The starting design was an 89-residue minibinder that rested its second and third helices against the replication-relaxation protein from Mycobacteriales (possibly just one domain of it).

Target: MAEHKFLTIGQIEVLHFENAPGSRSRAARRACARLRRLGVLGGLTRSVGGTSGGSGGLIHYVDEVGDRLLRRESERRTRRAFREPTARFLNHQLGVADAHVGLVRADRAGQLELLRCDIEPISWRTYTGIGAVRLTLKPDLYAETASPPGSEYVDAAFIEIDMGTESIPTLIRKCREYESYRRQGIEQDRSDGAFPVVIWSMAAETDAKAERRRSALHGAIAKDRRLPEDLFRIIAPEQLINITQKGTSL

Starting binder: MSDEDFEEIRRGLPEVTPAVEEVLQKARRYVKNYLKDYSEHGLMNEQIREQIVQRVRRIAARGDISEEEKEKIVSLFEEVIDREFAKAA

Folding the sequences together gives this model.
């Protein structure tokens, strides 16, 4: 699968422990605890206040011994010391992992077939723009799905995770980056001529703020004459599976 | 995936009709892009190998070709994919 920087134990269970479901949770917890004791993995306590029912479990990351082992495999020689991430960065990364877990769970439940799910940097698209400028589009995820499972038709989506911290003008600039990339035709050459839909999965500290942000982005896209409205889908996180089951066709 | 690998696949088929050629070209394009995407980031593992093979299977399934041709095309591409993953190991 794609390589996540931070994962809760529940996310690890879904992404890495798919067999023998009756004992999967205990096996995942024991393995992670052993790796933490060995210094391969580290753990962060979640200090996000205010969300009732939020996950209180450890957030796992690659620790000093784990980083040394991975550097030996990649032939890199420099060691990197761990630095605690900002809460903003951490929340965004966990939101990306949640979207990925949601797709994997839907696949296992037979709601859709997940054929490909990339996160950064594999989800990124580097291309030469107008005037020979090198550009990089940076989707949070790229997914390919078939709905219903076994369908010959494969739908593709770029997925952007918004946790409520970016300004709407910043999001619109990224929407324009997607339209600029679409007009180059490069992504269509990678496939059967279709460009992936761009899904904005938008959350915030409160449901009210998230809804205002989704409405604001929707309105801003509708008003922007340079943006094709049907390129974008603006959803709450819980709508991700439903939107992918309906496919990218309008 | 090299031009030589693709020609090897073509030689493995008893006849390359226009319908077969269409499937081969689509599969070549997807496999080339997928291998590049994952090899550049050091993510050439068994899960990714299986994803690429399954994508080839779906491309072949949409082809206006026989079931025997579909299975042979998948087998030939899988051999090339396996070699690429062995090189990355």
């Amino acid at each position: 699968m794609a390589e996540h920087k931070f994962l809760t134990i529940g996310q690890i269970e879904v992404l890495h422990f798919e067999n023998a479901p009756g004992s999967r949770s205990r096996a995942a917890r024991r393995a992670c605890a052993r790796l933490r004791r060995l210094g391969v993995l580290g753990g962060l306590t979640r200090s996000v206040g205010g969300t009732s029912g939020g996950s209180g479990g450890l957030i796992h990351y690659v620790d000093e011994v784990g980083d040394r082992l991975l550097r030996r495999e990649s032939e890199r020689r420099t060691r990197r010391a761990f630095r605690e991430p900002t809460a903003r960065f951490l929340n965004h990364q966990l939101g990306v992992a949640d979207a990925h877990v949601g797709l994997v769970r839907a696949d296992r439940a037979g709601q859709l077939e997940l054929l490909r799910c990339d996160i950064e940097p594999i989800s990124w698209r580097t291309y030469t723009g107008i005037g020979a400028v090198r550009l990089t589009l940076k989707p949070d995820l790229y997914a390919e799905t078939a709905s219903p499972p076994g369908s010959e038709y494969v739908d593709a989506a770029f997925i952007e995770i918004d946790m409520g911290t970016e300004s709407i003008p910043t999001l619109i600039r990224k929407c324009r980056e997607y339209e600029s990339y679409r007009r180059q035709g490069i992504e269509q050459d990678r496939s059967d001529g279709a460009f992936p839909v761009v899904i904005w999965s938008m959350a915030a500290e409160t449901d009210a703020k998230a809804e205002r942000r989704r409405s604001a982005l929707h309105g801003a896209i509708a008003k922007d004459r340079r943006l094709p409205e049907d390129l974008f889908r603006i959803i709450a996180p819980e709508q991700l599976i439903n939107i992918t089951q309906k496919g990218t066709s309008l | 995936m090299s031009d030589e690998d693709f020609e090897e696949i073509r030689r493995g088929l008893p006849e390359v009709t226009p319908a077969v050629e269409e499937v081969l070209q689509k599969a070549r394009r997807y496999v080339k892009n997928y291998l590049k995407d994952y090899s550049e980031h050091g993510l050439m593992n068994e899960q990714i190998r299986e994803q690429i093979v399954q994508r080839v299977r779906r491309i072949a399934a949409r082809g206006d070709i026989s079931e025997e041709e579909k299975e042979k095309i998948v087998s030939l591409f899988e051999e090339v994919i396996d070699r690429e993953f062995a090189k990355a190991a």

On binder helix 2, Y34, D37 and Y38 gathered around target R116, while H41 lay against target P121 and I122. Helix 3 offered R55, R58 and R62 to the target's acidic E144, E113 and D192, respectively. Every structure and verdict on binding here was computed, not measured.

The first mutant, N to Q at position 33 with Q to Y at 47, sharply reduced predicted binding. N33 had rested on target R190, while Q47 had no steady partner. The mutant could not be placed reliably on the target, so neither swap could be singled out.

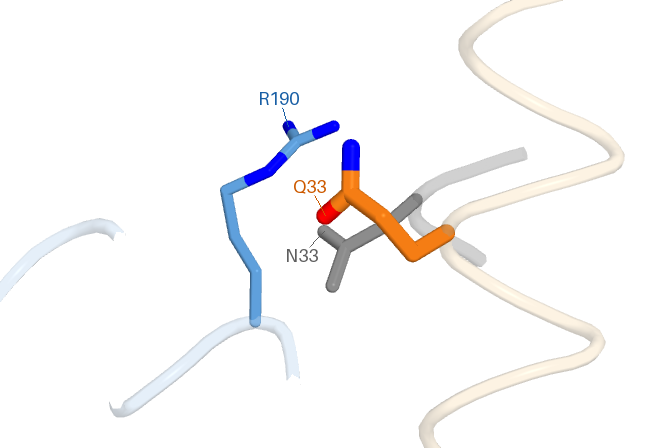
N to Q at 33 near target R190, with the old side chain gray, the new one orange and the target blue. Here and below, any dashes link polar atoms that lie close in one sampled model; only those that persist from model to model count as bonds in the text.

Swapping R to K at 29 and R to Q at 55 was expected to hurt. K29 kept the hydrogen bond to the target's D189 backbone but lost the salt bridge to target D192. Q55 made a neutral hydrogen bond to target E144 in place of a salt bridge. Weaker charge pairing was one possible cause.

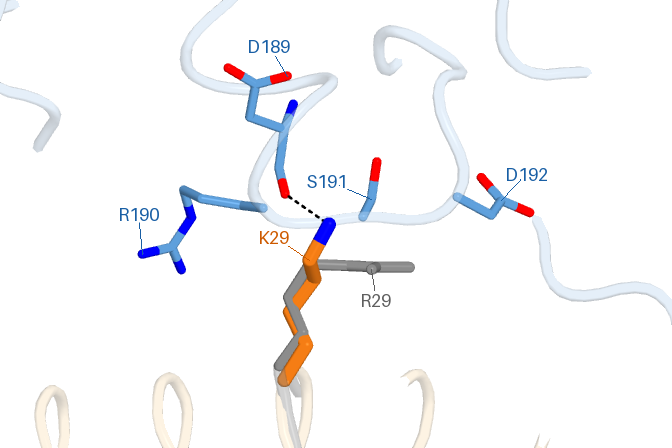
R to K at 29, with target D189, R190 and D192.

With Y to H at 34, D to I at 37, R to S at 55 and A to D at 61, predicted binding fell steeply. No dependable pose emerged. Isoleucine could not replace D37's salt bridges to target R116 and R190, but Y34 and R55 had both engaged target E144, leaving several suspects.

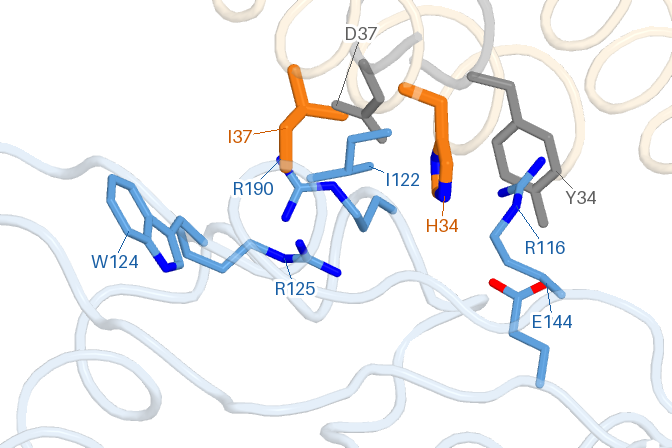
D to I at 37 and Y to H at 34, around target R116, E144 and R190.

D to E at 37 plus H to K at 41 was expected to hurt badly, and the binding geometry became uncertain. Glutamate kept the charge, though its extra length may have spoiled the fit to target R116 and R190. Lysine lacked the flat ring that had covered target P121 and I122.

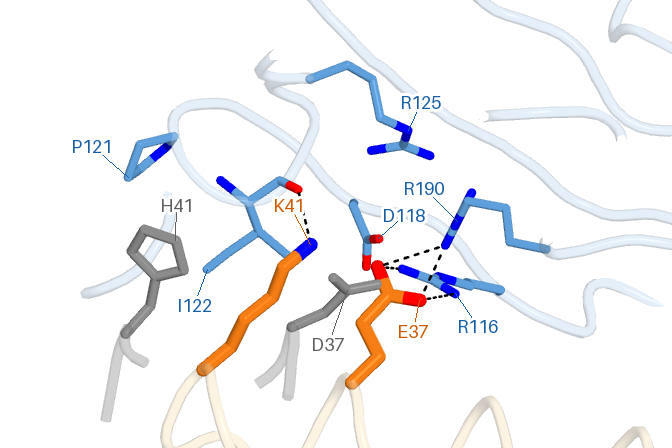
D to E at 37 and H to K at 41, beside target R116, P121, I122 and R190.

A lone swap, Q to N at 51, improved predicted binding and gave a new running best. Both amides only grazed target L115, so the local contact explained little. Elsewhere, binder Y30 gained packing and a hydrogen bond with target E144, and binder R58 settled against target E152. The shorter side chain may have let the helices seat differently.

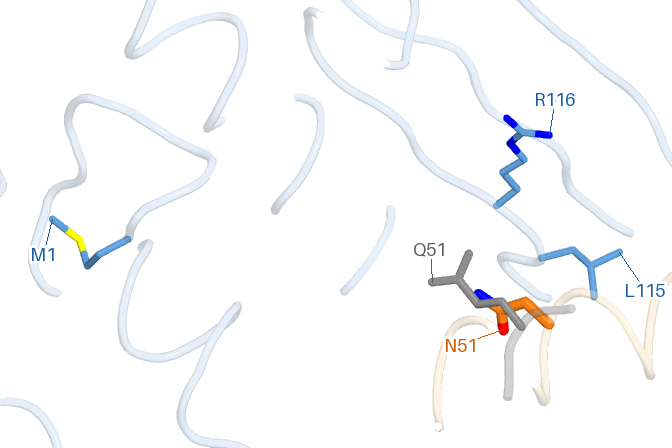
Q to N at 51, next to target L115 and R116.

On that background, R to N at 29 with N to W at 33 reduced predicted binding. Position 29 still bonded to the target's D189 backbone, and W33 leaned on target R190 as asparagine had. The contacts did not account for the drop.

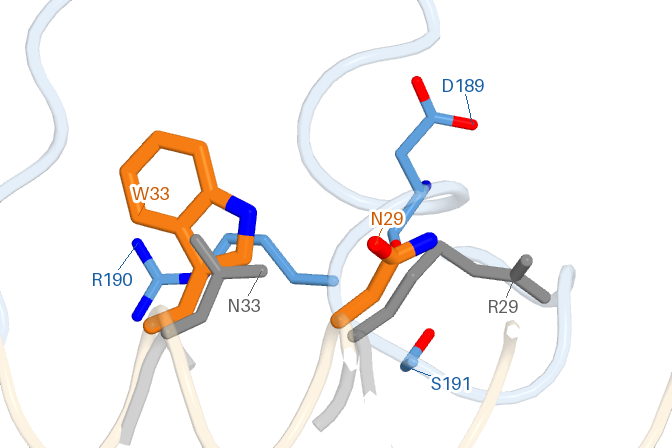
R to N at 29 and N to W at 33, by target D189 and R190.

Changing R to V at 28 and R to S at 55 was expected to help, and both swaps joined the running best. Position 28 had no lasting target contact either way. Serine gave up R55's salt bridges to target E144 and D192 and merely brushed target L115. Meanwhile, binder K26 paired with that D192, and binder N33 and Y34 gained hydrogen bonds to target R116 and the L115 backbone, respectively. Removing bulk at 55 plausibly let helix 2 engage better, though the swaps were not tested separately.

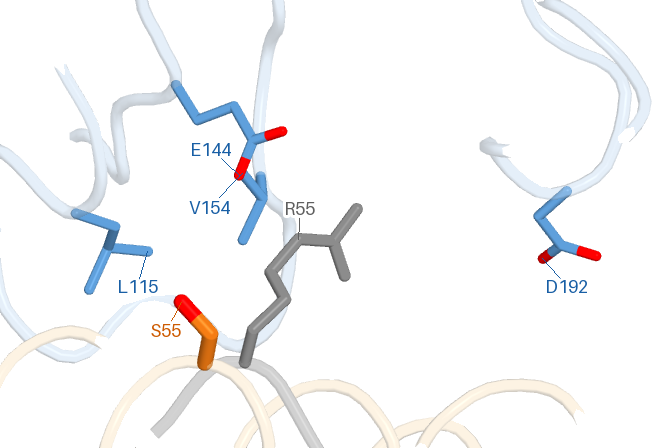
R to S at 55, with target L115, E144, V154 and D192.

The next mutant combined R to E at 29, Y to Q at 34, N to Y at 51 and A to R at 61, and predicted binding was greatly reduced. It had no trustworthy pose. Losing Y34's ring against target R116, or crowding target L115 with a tyrosine at 51, could each have contributed.

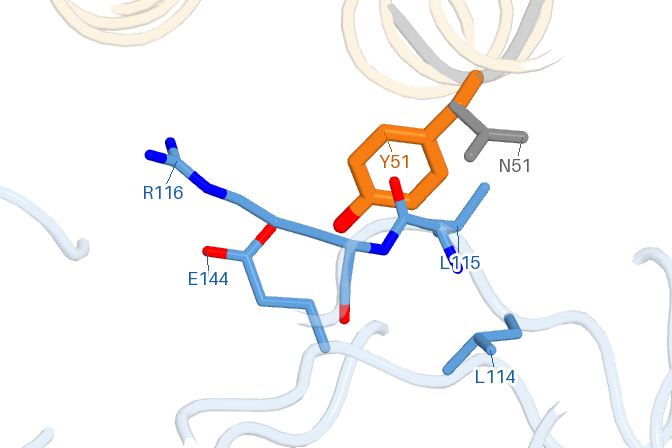
N to Y at 51 near target L115 and R116, with the mutant overlaid on the earlier pose.

After H to Y at 41 and Q to N at 54, predicted binding was essentially unchanged, and the running best stood. Tyrosine covered target P121 and I122 as histidine had, suggesting that either ring suited this nonpolar patch. N54 added a hydrogen bond to target E113 without evident net benefit.

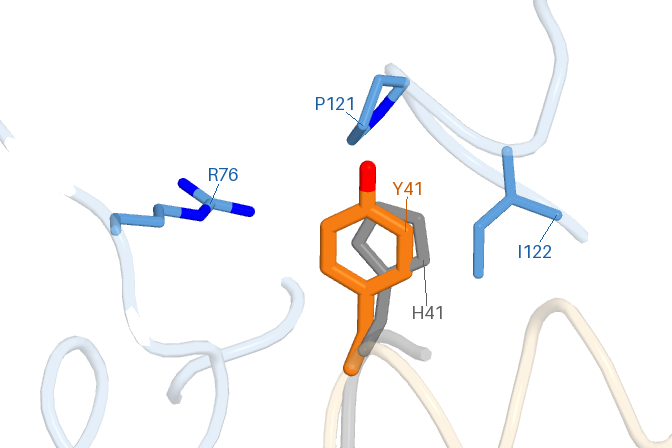
H to Y at 41, against target P121 and I122.

Together, K to R at 26, D to I at 37, N to M at 51 and R to A at 62 were expected to hurt severely. Isoleucine again removed the acid facing target R116, and alanine lacked R62's reach to target E152 and Y153. Without a reliable pose, the blame could not be divided.

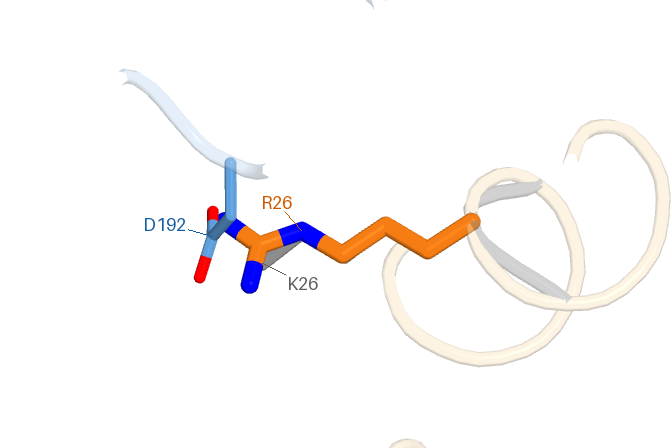
K to R at 26 beside target D192, with the mutant superimposed on the earlier pose.

By itself, S to I at 55 cut predicted binding sharply. Isoleucine only skimmed target E144, while binder N33 lost its hydrogen bond to target R116 and binder Y38 lost its bond to the target's C117 backbone. The branched, nonpolar side chain apparently disturbed helix 2 while adding little of its own.

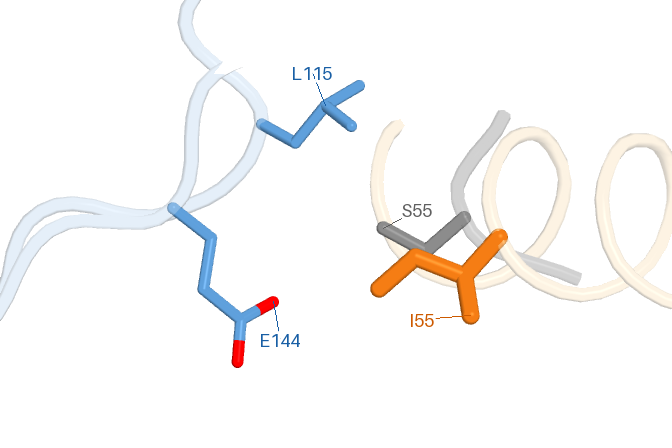
S to I at 55, near target L115 and E144.

R to Y at 62, also alone, strongly reduced predicted binding. Tyrosine looked comfortable locally, bonding to the backbone of target G150 and E152. However, binder K26 lost its salt bridge to target D192, and binder N33 and Y34 lost their hydrogen bonds to target R116 and L115. Other salt bridges formed, but accommodating the ring may have shifted the binder unfavorably.

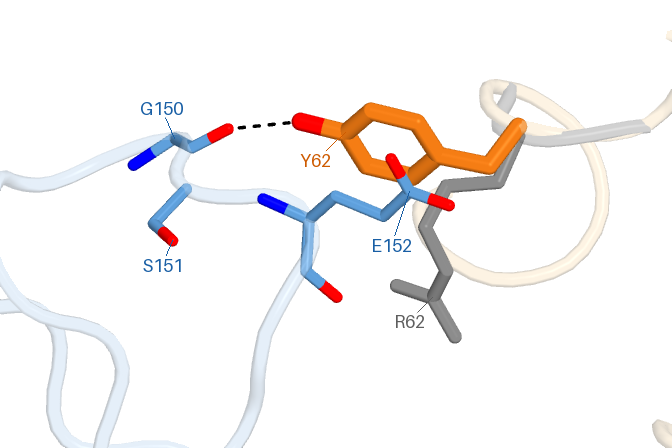
R to Y at 62 by target G150, S151 and E152, with the old binder overlaid on the new pose.

Pairing N to Q at 33 with Y to K at 34 was expected to hurt a great deal. N33 had been hydrogen bonding to target R116 and R190, with Y34 lying against the former. The new arrangement was uncertain, but a lysine beside those arginines could have been repelled.

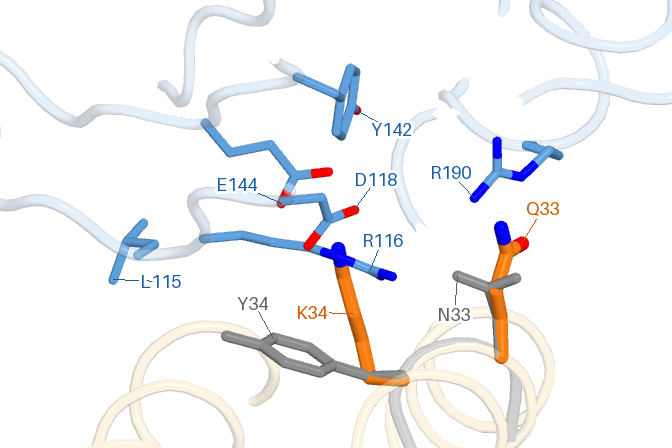
Y to K at 34 and N to Q at 33, placed on the earlier pose near target R116 and R190.

For Y to R at 30, Q to K at 47, N to Q at 51 and S to R at 55, predicted binding dropped heavily. R30 and R55 both formed salt bridges with target E144, yet binder K26, N33 and Y34 lost the same links as in the Y62 mutant. Since this also undid earlier swaps at 51 and 55, it was no clean test of R30.

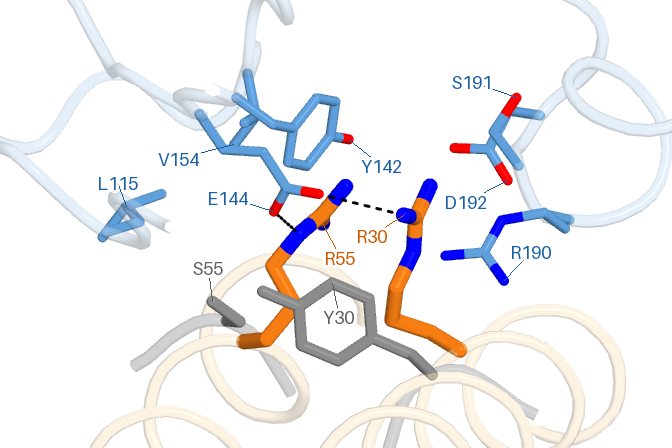
Y to R at 30 and S to R at 55, around target E144, V154 and S191.

A mutant carrying E to P at 46, Q to K at 47, R to H at 58 and K to R at 72 improved predicted binding and became the running best. K47 found a new salt bridge with target D107. H58 traded a salt bridge to target E113 for a hydrogen bond while staying against target L115 and V154, and binder Q54 also bonded to that glutamate. Positions 46 and 72 made no steady target contact. The new charge pair was a plausible contributor, although K47 had found no partner in the preceding mutant and was never tested alone.

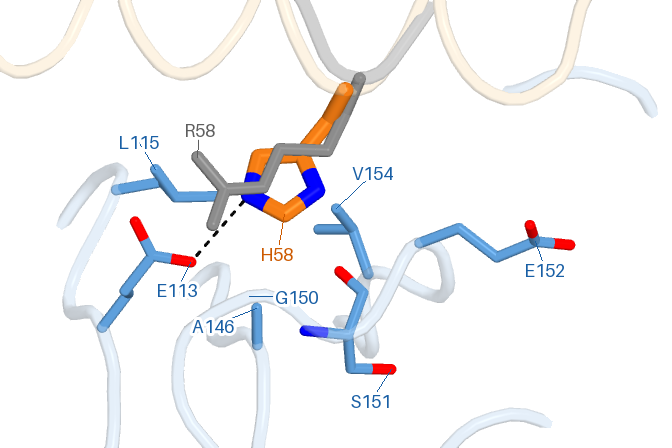
R to H at 58, among target E113, L115, S151 and V154.

That design was the best overall, with predicted binding far above the start. It carried V28, P46, K47, N51, S55, H58 and R72.

Final binder: MSDEDFEEIRRGLPEVTPAVEEVLQKAVRYVKNYLKDYSEHGLMNPKIRENIVQSVRHIAARGDISEEEKERIVSLFEEVIDREFAKAA

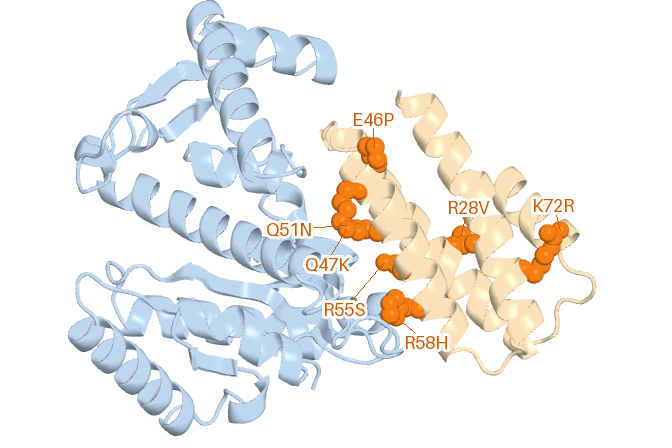
The final complex, with the target pale blue, the binder pale orange and side chains that differ from the start as orange spheres.

For this target, the predictions favored an interface built around its R116, with binder N33 and D37 as short polar and acidic partners and Y34 as an aromatic surface. Nearby, they favored rings at binder 38 and 41 over target I122, with H or Y tolerated at 41, along with Y30 facing target E144 and K26 facing target D192. On helix 3, the preferred combination was lysine at 47 for target D107, a short amide at 51 and histidine at 58 against target L115, a small serine at 55, and arginine at 62 reaching the target's E152 backbone.

The clearest things to avoid were isoleucine at 55 and tyrosine at 62. Replacing N33, Y34 or D37 also always accompanied reduced predicted binding, though only in combined swaps. Extra salt bridges did not appear to pay when they came at the expense of helix 2's hydrogen bonds to the target strand from L115 to C117.